# Side-chain swaps in a nanobody against a bacterial SpoVG family protein

A glutamate projects from a helix of the target, a bacterial SpoVG family protein, into the nanobody's CDR1 and CDR2 loops. All structures and binding outcomes here are computed predictions, and none comes from an assay.

Target: MVVKIVPNDKANPPGKLADAELHFNDGVLDGLKLIGFAVWERRSGSGRNVTFPARQYSVNGERRSFALLRPIADAASQERVRDLVLQAYAEYEETATEAAS

Starting nanobody: QLQLQESGPGLVKPSETLSLTCTVSGGPVLTGGYFWGWIRQPPGKGLEWIGHIGHSLAVLYNPSLENRVTISVDTSKNQFSLKLSSVTAADTAVYYCARELRRRGRRRRGGVDYRGQGTLVTVSS

Numbering runs sequentially along each chain, not by an antibody scheme, which makes that glutamate E91. Binder F35 rests against it, and H55 and S56 hydrogen-bond to it. CDR2 also pairs its backbone with the target strand at V3, while CDR3 meets target E94 and E98. Each mutant is compared with its parent, the best design so far.

## L57H

When you put L57H into the binder, predicted affinity falls sharply. In CDR2, L57 pairs with the backbone of target V3 and leans on L84. The histidine mutant has no reliable placement, perhaps because a polar ring suits that greasy spot poorly. Leucine stays.

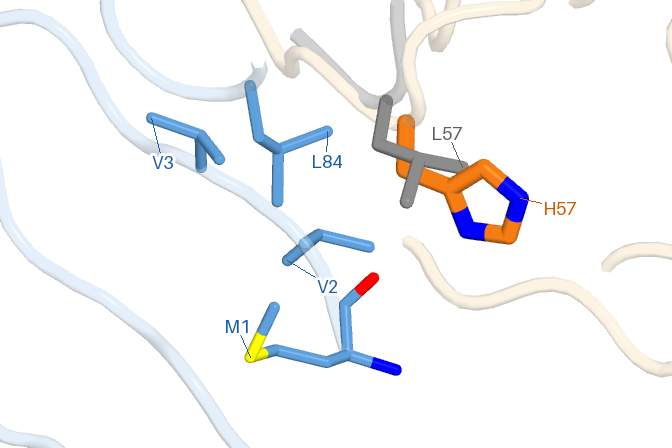
L57H beside target M1, V2, V3 and L84, with the old side chain gray, the new one orange and target residues blue. Only one of the repeated predictions is pictured each time, with dashes for its possible hydrogen bonds; the text goes by what most predictions agree on, which may be fewer bonds.

## R103D

With R103D, the modelled complex is about as stable as before. CDR3 loses its salt bridge to target E98, which the aspartate only grazes. Since even charge reversal is tolerated, that bridge probably contributes little. The parent is retained.

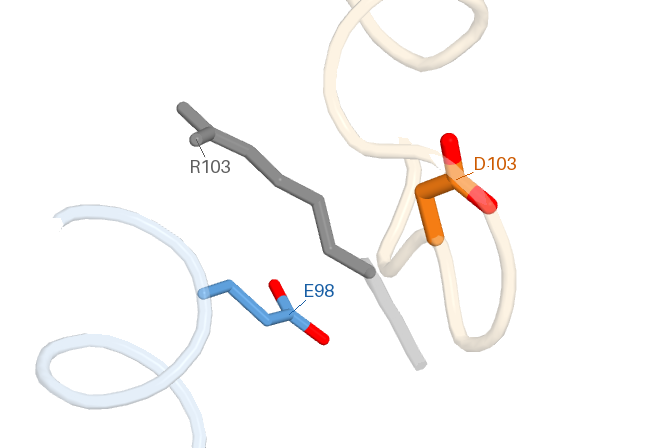
R103D beside target E98.

## G54H+R103Y

For G54H+R103Y, predicted binding shows a large loss relative to the parent. CDR2's G54 sits just within reach of target E91, and R103 pairs with E98. The mutant cannot be placed with confidence, so contacts cannot tell us which swap is responsible. Neither is kept.

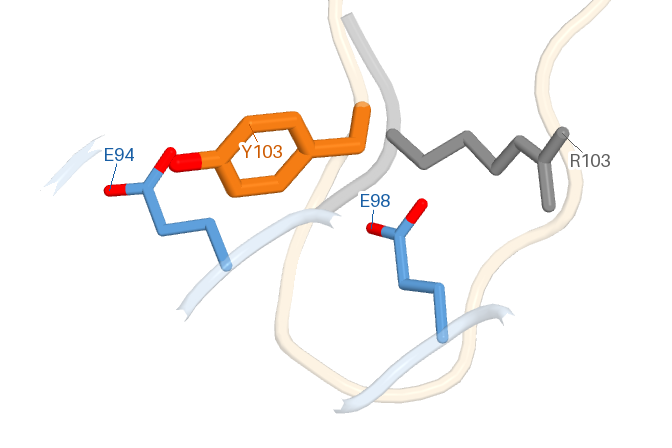
R103Y near target E94 and E98, with the mutant laid onto the parent's pose.

## R102K

In terms of predicted binding, R102K makes the binder superior to its parent. The CDR3 arginine forms a salt bridge only with target E94, whereas lysine lies against both E91 and E94 and bridges both. Its compact charged tip may fit better between the carboxylates. Binder F35 also gains contact with E94 and T95, and H52 with T95. This becomes the parent.

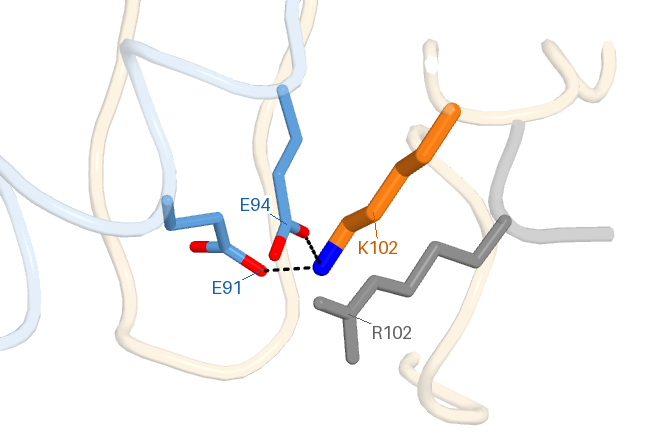
R102K with target E91 and E94.

## H52N

Once H52N is introduced, the nanobody is predicted to bind more weakly. At the start of CDR2, H52 rests on target T95, which the smaller asparagine hardly reaches. A backbone hydrogen bond between binder V59 and target I5 also goes, suggesting that the ring helps seat the loop. Histidine stays.

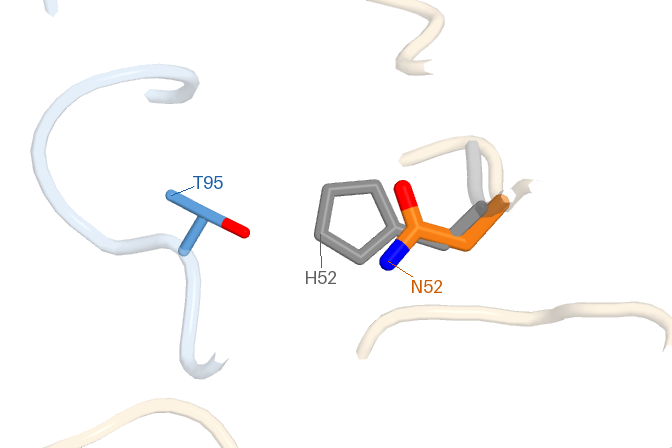
H52N beside target T95.

## H55R

When you put H55R into CDR2, computed affinity holds. Arginine gives up histidine's packing and side-chain hydrogen bond with target E91 but keeps the bond made through its backbone. Either those side-chain contacts matter little or the positive charge compensates. The parent stands.

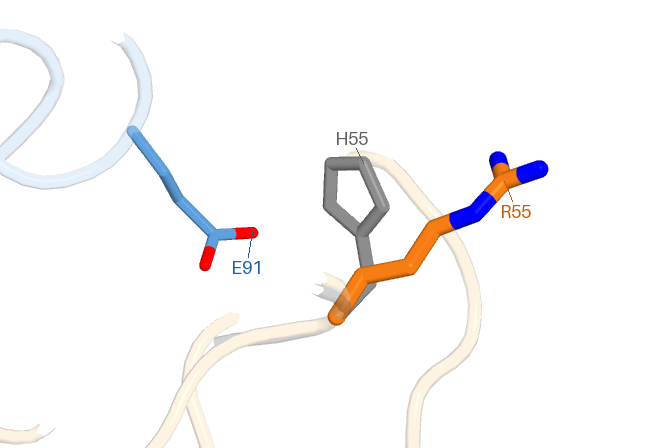
H55R beside target E91.

## S56G+R103I

Owing to S56G+R103I, the modelled complex weakens. Glycine loses serine's packing on target Q87 and E91 and its hydroxyl bond to E91. In this parent, R103 hydrogen-bonds to the target backbone from E93 to T95, whereas isoleucine merely brushes E98. The pose shifts too, and either swap could be responsible. Both are dropped.

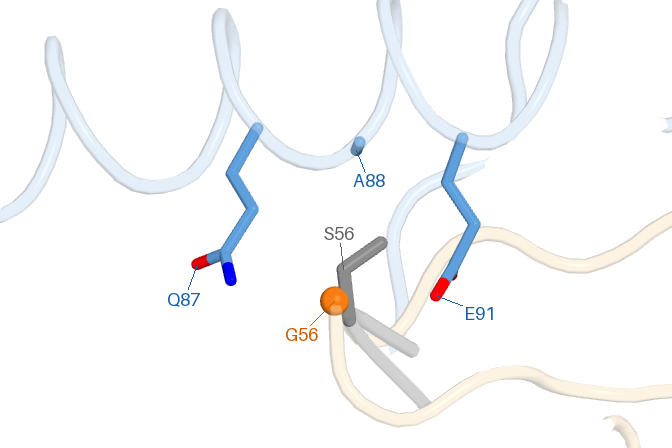
S56G with target Q87, A88 and E91.

## F35N+G54Y

The binding prediction for F35N+G54Y is a heavy loss against the parent. F35 spreads across target E91, E94 and T95, while G54 scarcely meets E91. No dependable pose emerges. Removing one ring could cost packing and adding another could crowd the helix, but this pair cannot separate the two. Neither is kept.

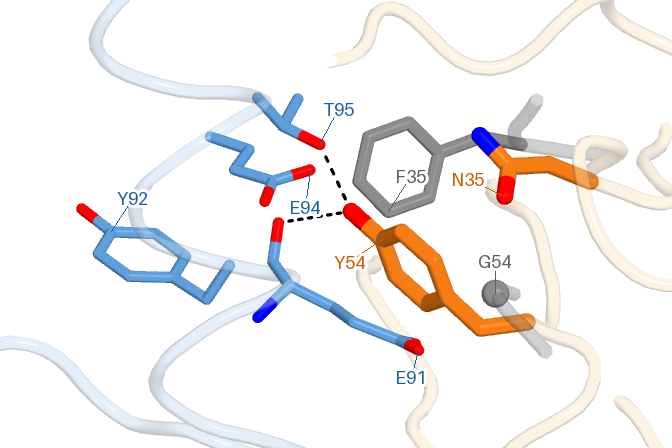
F35N+G54Y with target E91, Y92, E94 and T95.

## V59Q

As a binder, V59Q is expected to be far inferior to the parent. V59 in CDR2 lies against target V2 and K4 and pairs with the backbone of V3 and I5. The mutant's position is uncertain. Branched valine favors strand geometry, which flexible, polar glutamine may support less well. Valine stays.

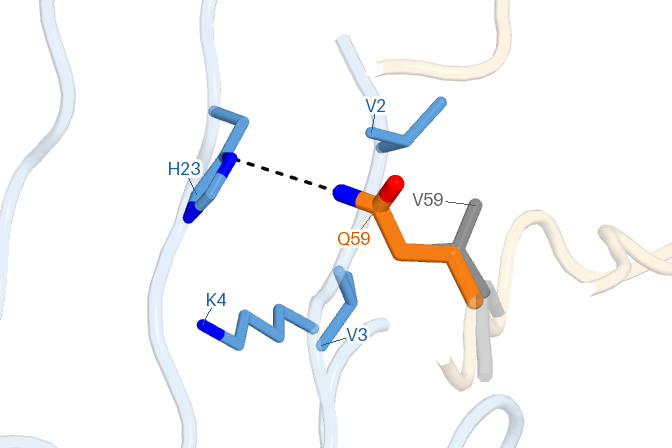
V59Q with target V2, V3, K4 and H23.

## A58S

Once A58S is introduced, the nanobody becomes a tighter binder in the prediction. This CDR2 position keeps its contact with target A88 and adds packing and hydrogen bonds to E91, although binder H55 and S56 lose their side-chain bonds to that glutamate. The exchange appears favorable, and S58 is carried forward.

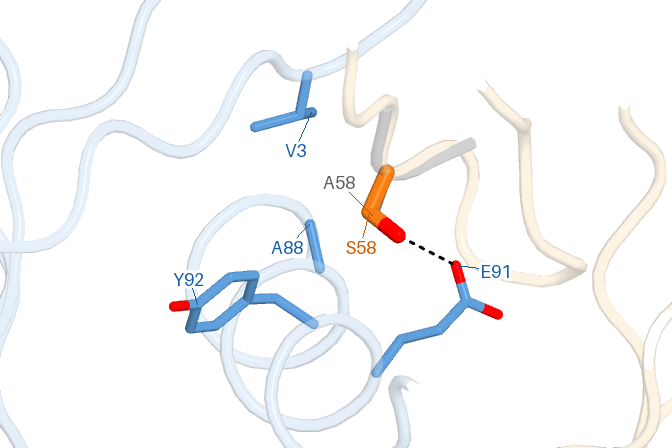
A58S with target V3, A88, E91 and Y92.

## L60N

Put L60N into this new parent, and predicted affinity drops steeply. At the end of CDR2, leucine rests on target Y92, whereas asparagine only skims Y92 and T95. Lost hydrophobic contact is a plausible cause, along with lost packing between binder K102 and target E91. The parent stands.

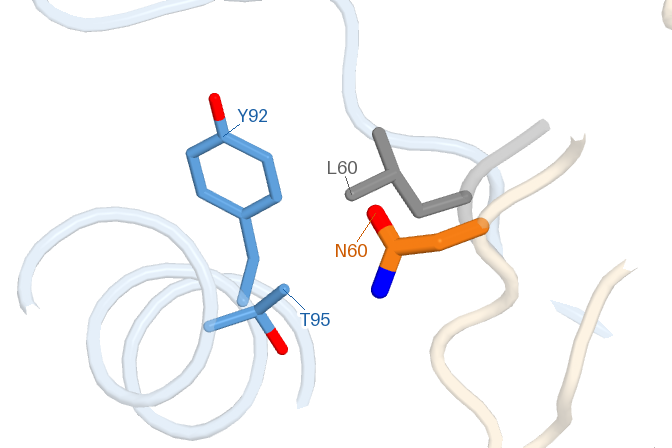
L60N beside target Y92 and T95.

## G54Y

Owing to G54Y alone, the computed complex weakens greatly. Glycine makes only glancing contact with target E91, and the tyrosine mutant finds no convincing pose. This swap is therefore damaging even with F35 present, probably because there is no room for a ring. Glycine stays.

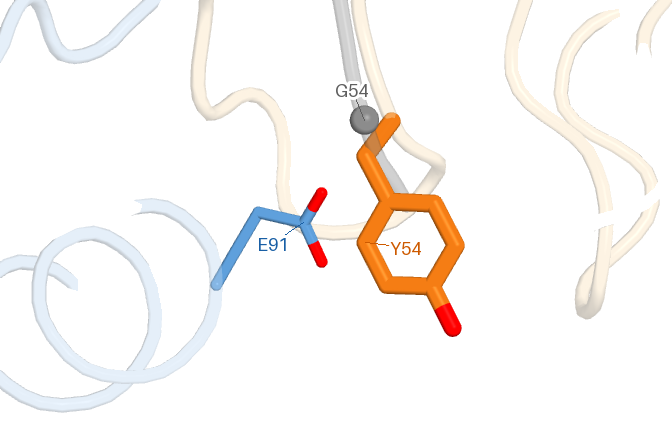
G54Y beside target E91.

## F35L

For F35L, modelled binding comes out as a loss relative to the parent. Leucine keeps the contact with target T95 but loses those with E91 and E94. Hydrophobicity alone seems insufficient at this CDR1 position, where the broad ring covers more of the helix. Phenylalanine stays.

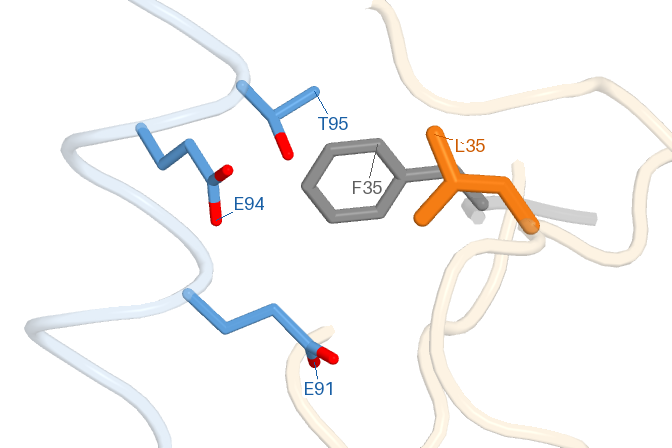
F35L with target E91, E94 and T95.

## K102R

In terms of predicted affinity, K102R leaves the binder inferior to its parent. Restoring arginine leaves only the salt bridge to target E94, without lysine's packing or its bridge to E91. The preference for lysine thus persists with S58 in place, and K102 stays.

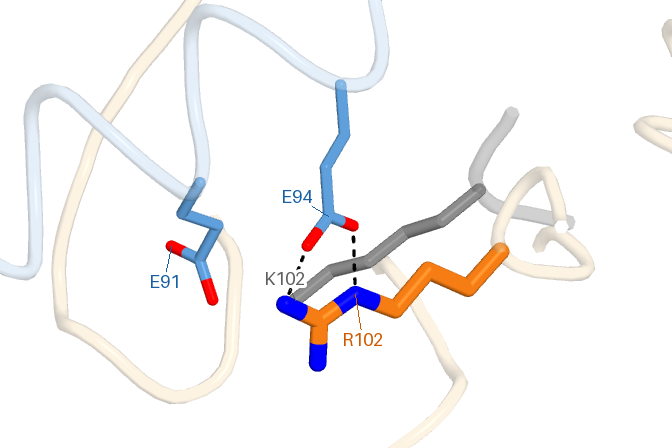
K102R with target E91 and E94.

## S58L+L60N

Once S58L+L60N is introduced, the nanobody is predicted to bind more tightly. L58 trades serine's hydrogen bonds for wider packing, reaching target I5 and Y92 as well as A88 and E91. Binder H55 and S56 regain their side-chain bonds to E91, while N60 hardly contacts Y92.

Since L60N alone does badly in the same parent, the gain points to L58, which may fill the space between strand and helix and take over contact with Y92. Both swaps are carried forward.

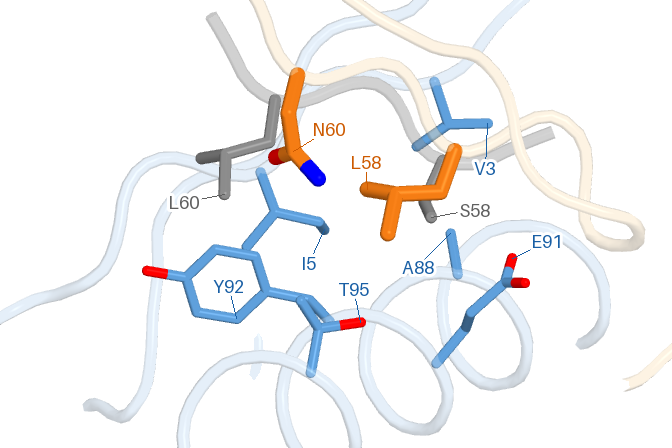
S58L+L60N with target V3, I5, A88, E91, Y92 and T95.

## G54N

When you put G54N into the binder, computed affinity falls a long way. Asparagine gains a hydrogen bond to target E91, but binder F35 loses its packing on E91 and T95, and H55 its backbone bond to E91. Even a modest side chain here seems to dislodge its neighbors. Glycine stays.

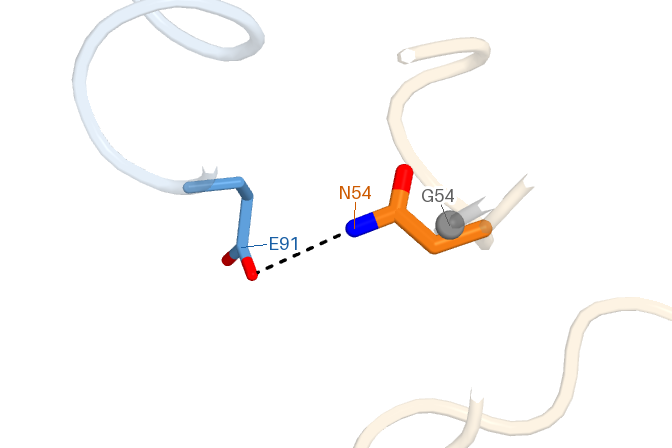
G54N beside target E91.

## L58N+G105A

Owing to L58N+G105A, the predicted complex weakens. N58 still meets target A88, E91 and Y92 but loses I5, while CDR3 position 105 has no persistent target contact before or after. Poorer hydrophobic packing at 58 is plausible, though neither swap is isolated. Both are dropped.

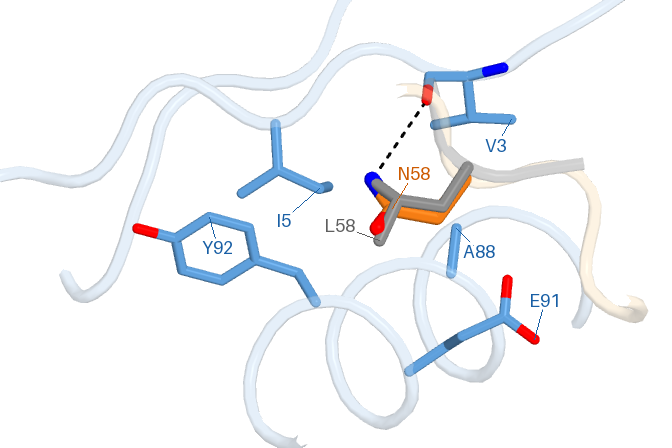
L58N with target V3, I5, A88, E91 and Y92.

## G105S

For G105S, the binding prediction is parity with the parent. Neither glycine nor serine engages the target consistently. Binder R103 loses its contacts with target E98 at no evident cost, again suggesting that they are peripheral. The parent is retained.

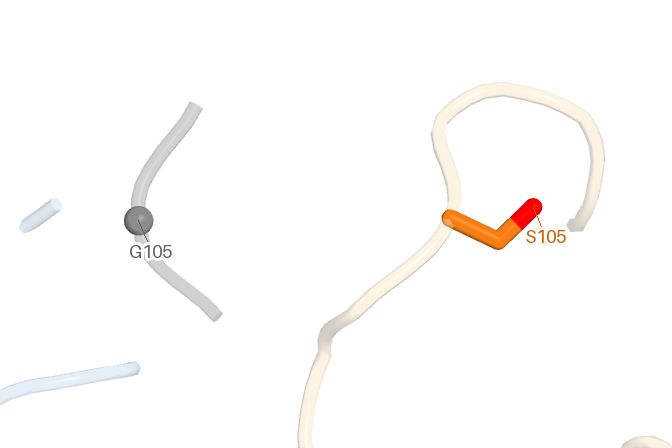
G105S, with the parent laid onto the new pose and no target residue close enough to draw.

## R102K+A58L+L60N and what the target wants

The best design overall carries R102K+A58L+L60N and is predicted to bind far better than the start, with a confidently modelled interface.

Its sequence: QLQLQESGPGLVKPSETLSLTCTVSGGPVLTGGYFWGWIRQPPGKGLEWIGHIGHSLLVNYNPSLENRVTISVDTSKNQFSLKLSSVTAADTAVYYCARELKRRGRRRRGGVDYRGQGTLVTVSS

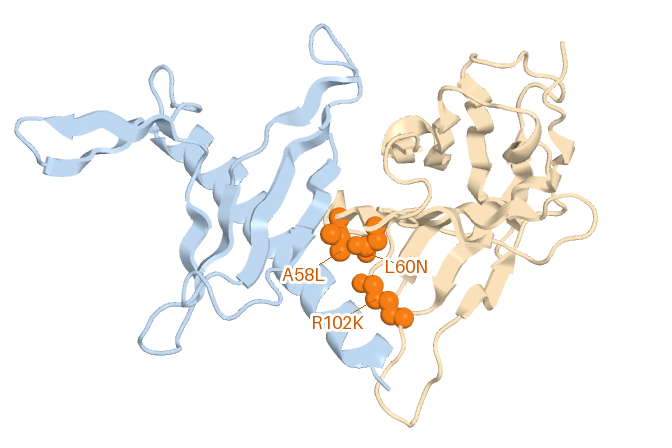
The whole final complex, with the target pale blue, the binder pale orange and side chains that differ from the start as orange spheres.

The predictions favor a CDR2 that pairs with the target strand at V3 and carries hydrophobic side chains at binder positions 57 to 59: leucine at 57, leucine at 58 reaching target I5 and Y92, and valine at 59 against V2 and K4. Binder L60 matters when 58 is serine, while asparagine is accommodated alongside L58, with no sign that it helps in itself.

Along the helix, they favor the rings of binder F35 and H52 near target T95, hydrogen bonds from CDR2 to E91, and lysine over arginine at binder position 102 to bridge E91 and E94. Binder positions 55, 103 and 105 tolerate the single swaps tried. The changes to avoid are polar replacements at 57 or 59 and a side chain at 54, where glycine is preferred even to a residue that adds a hydrogen bond.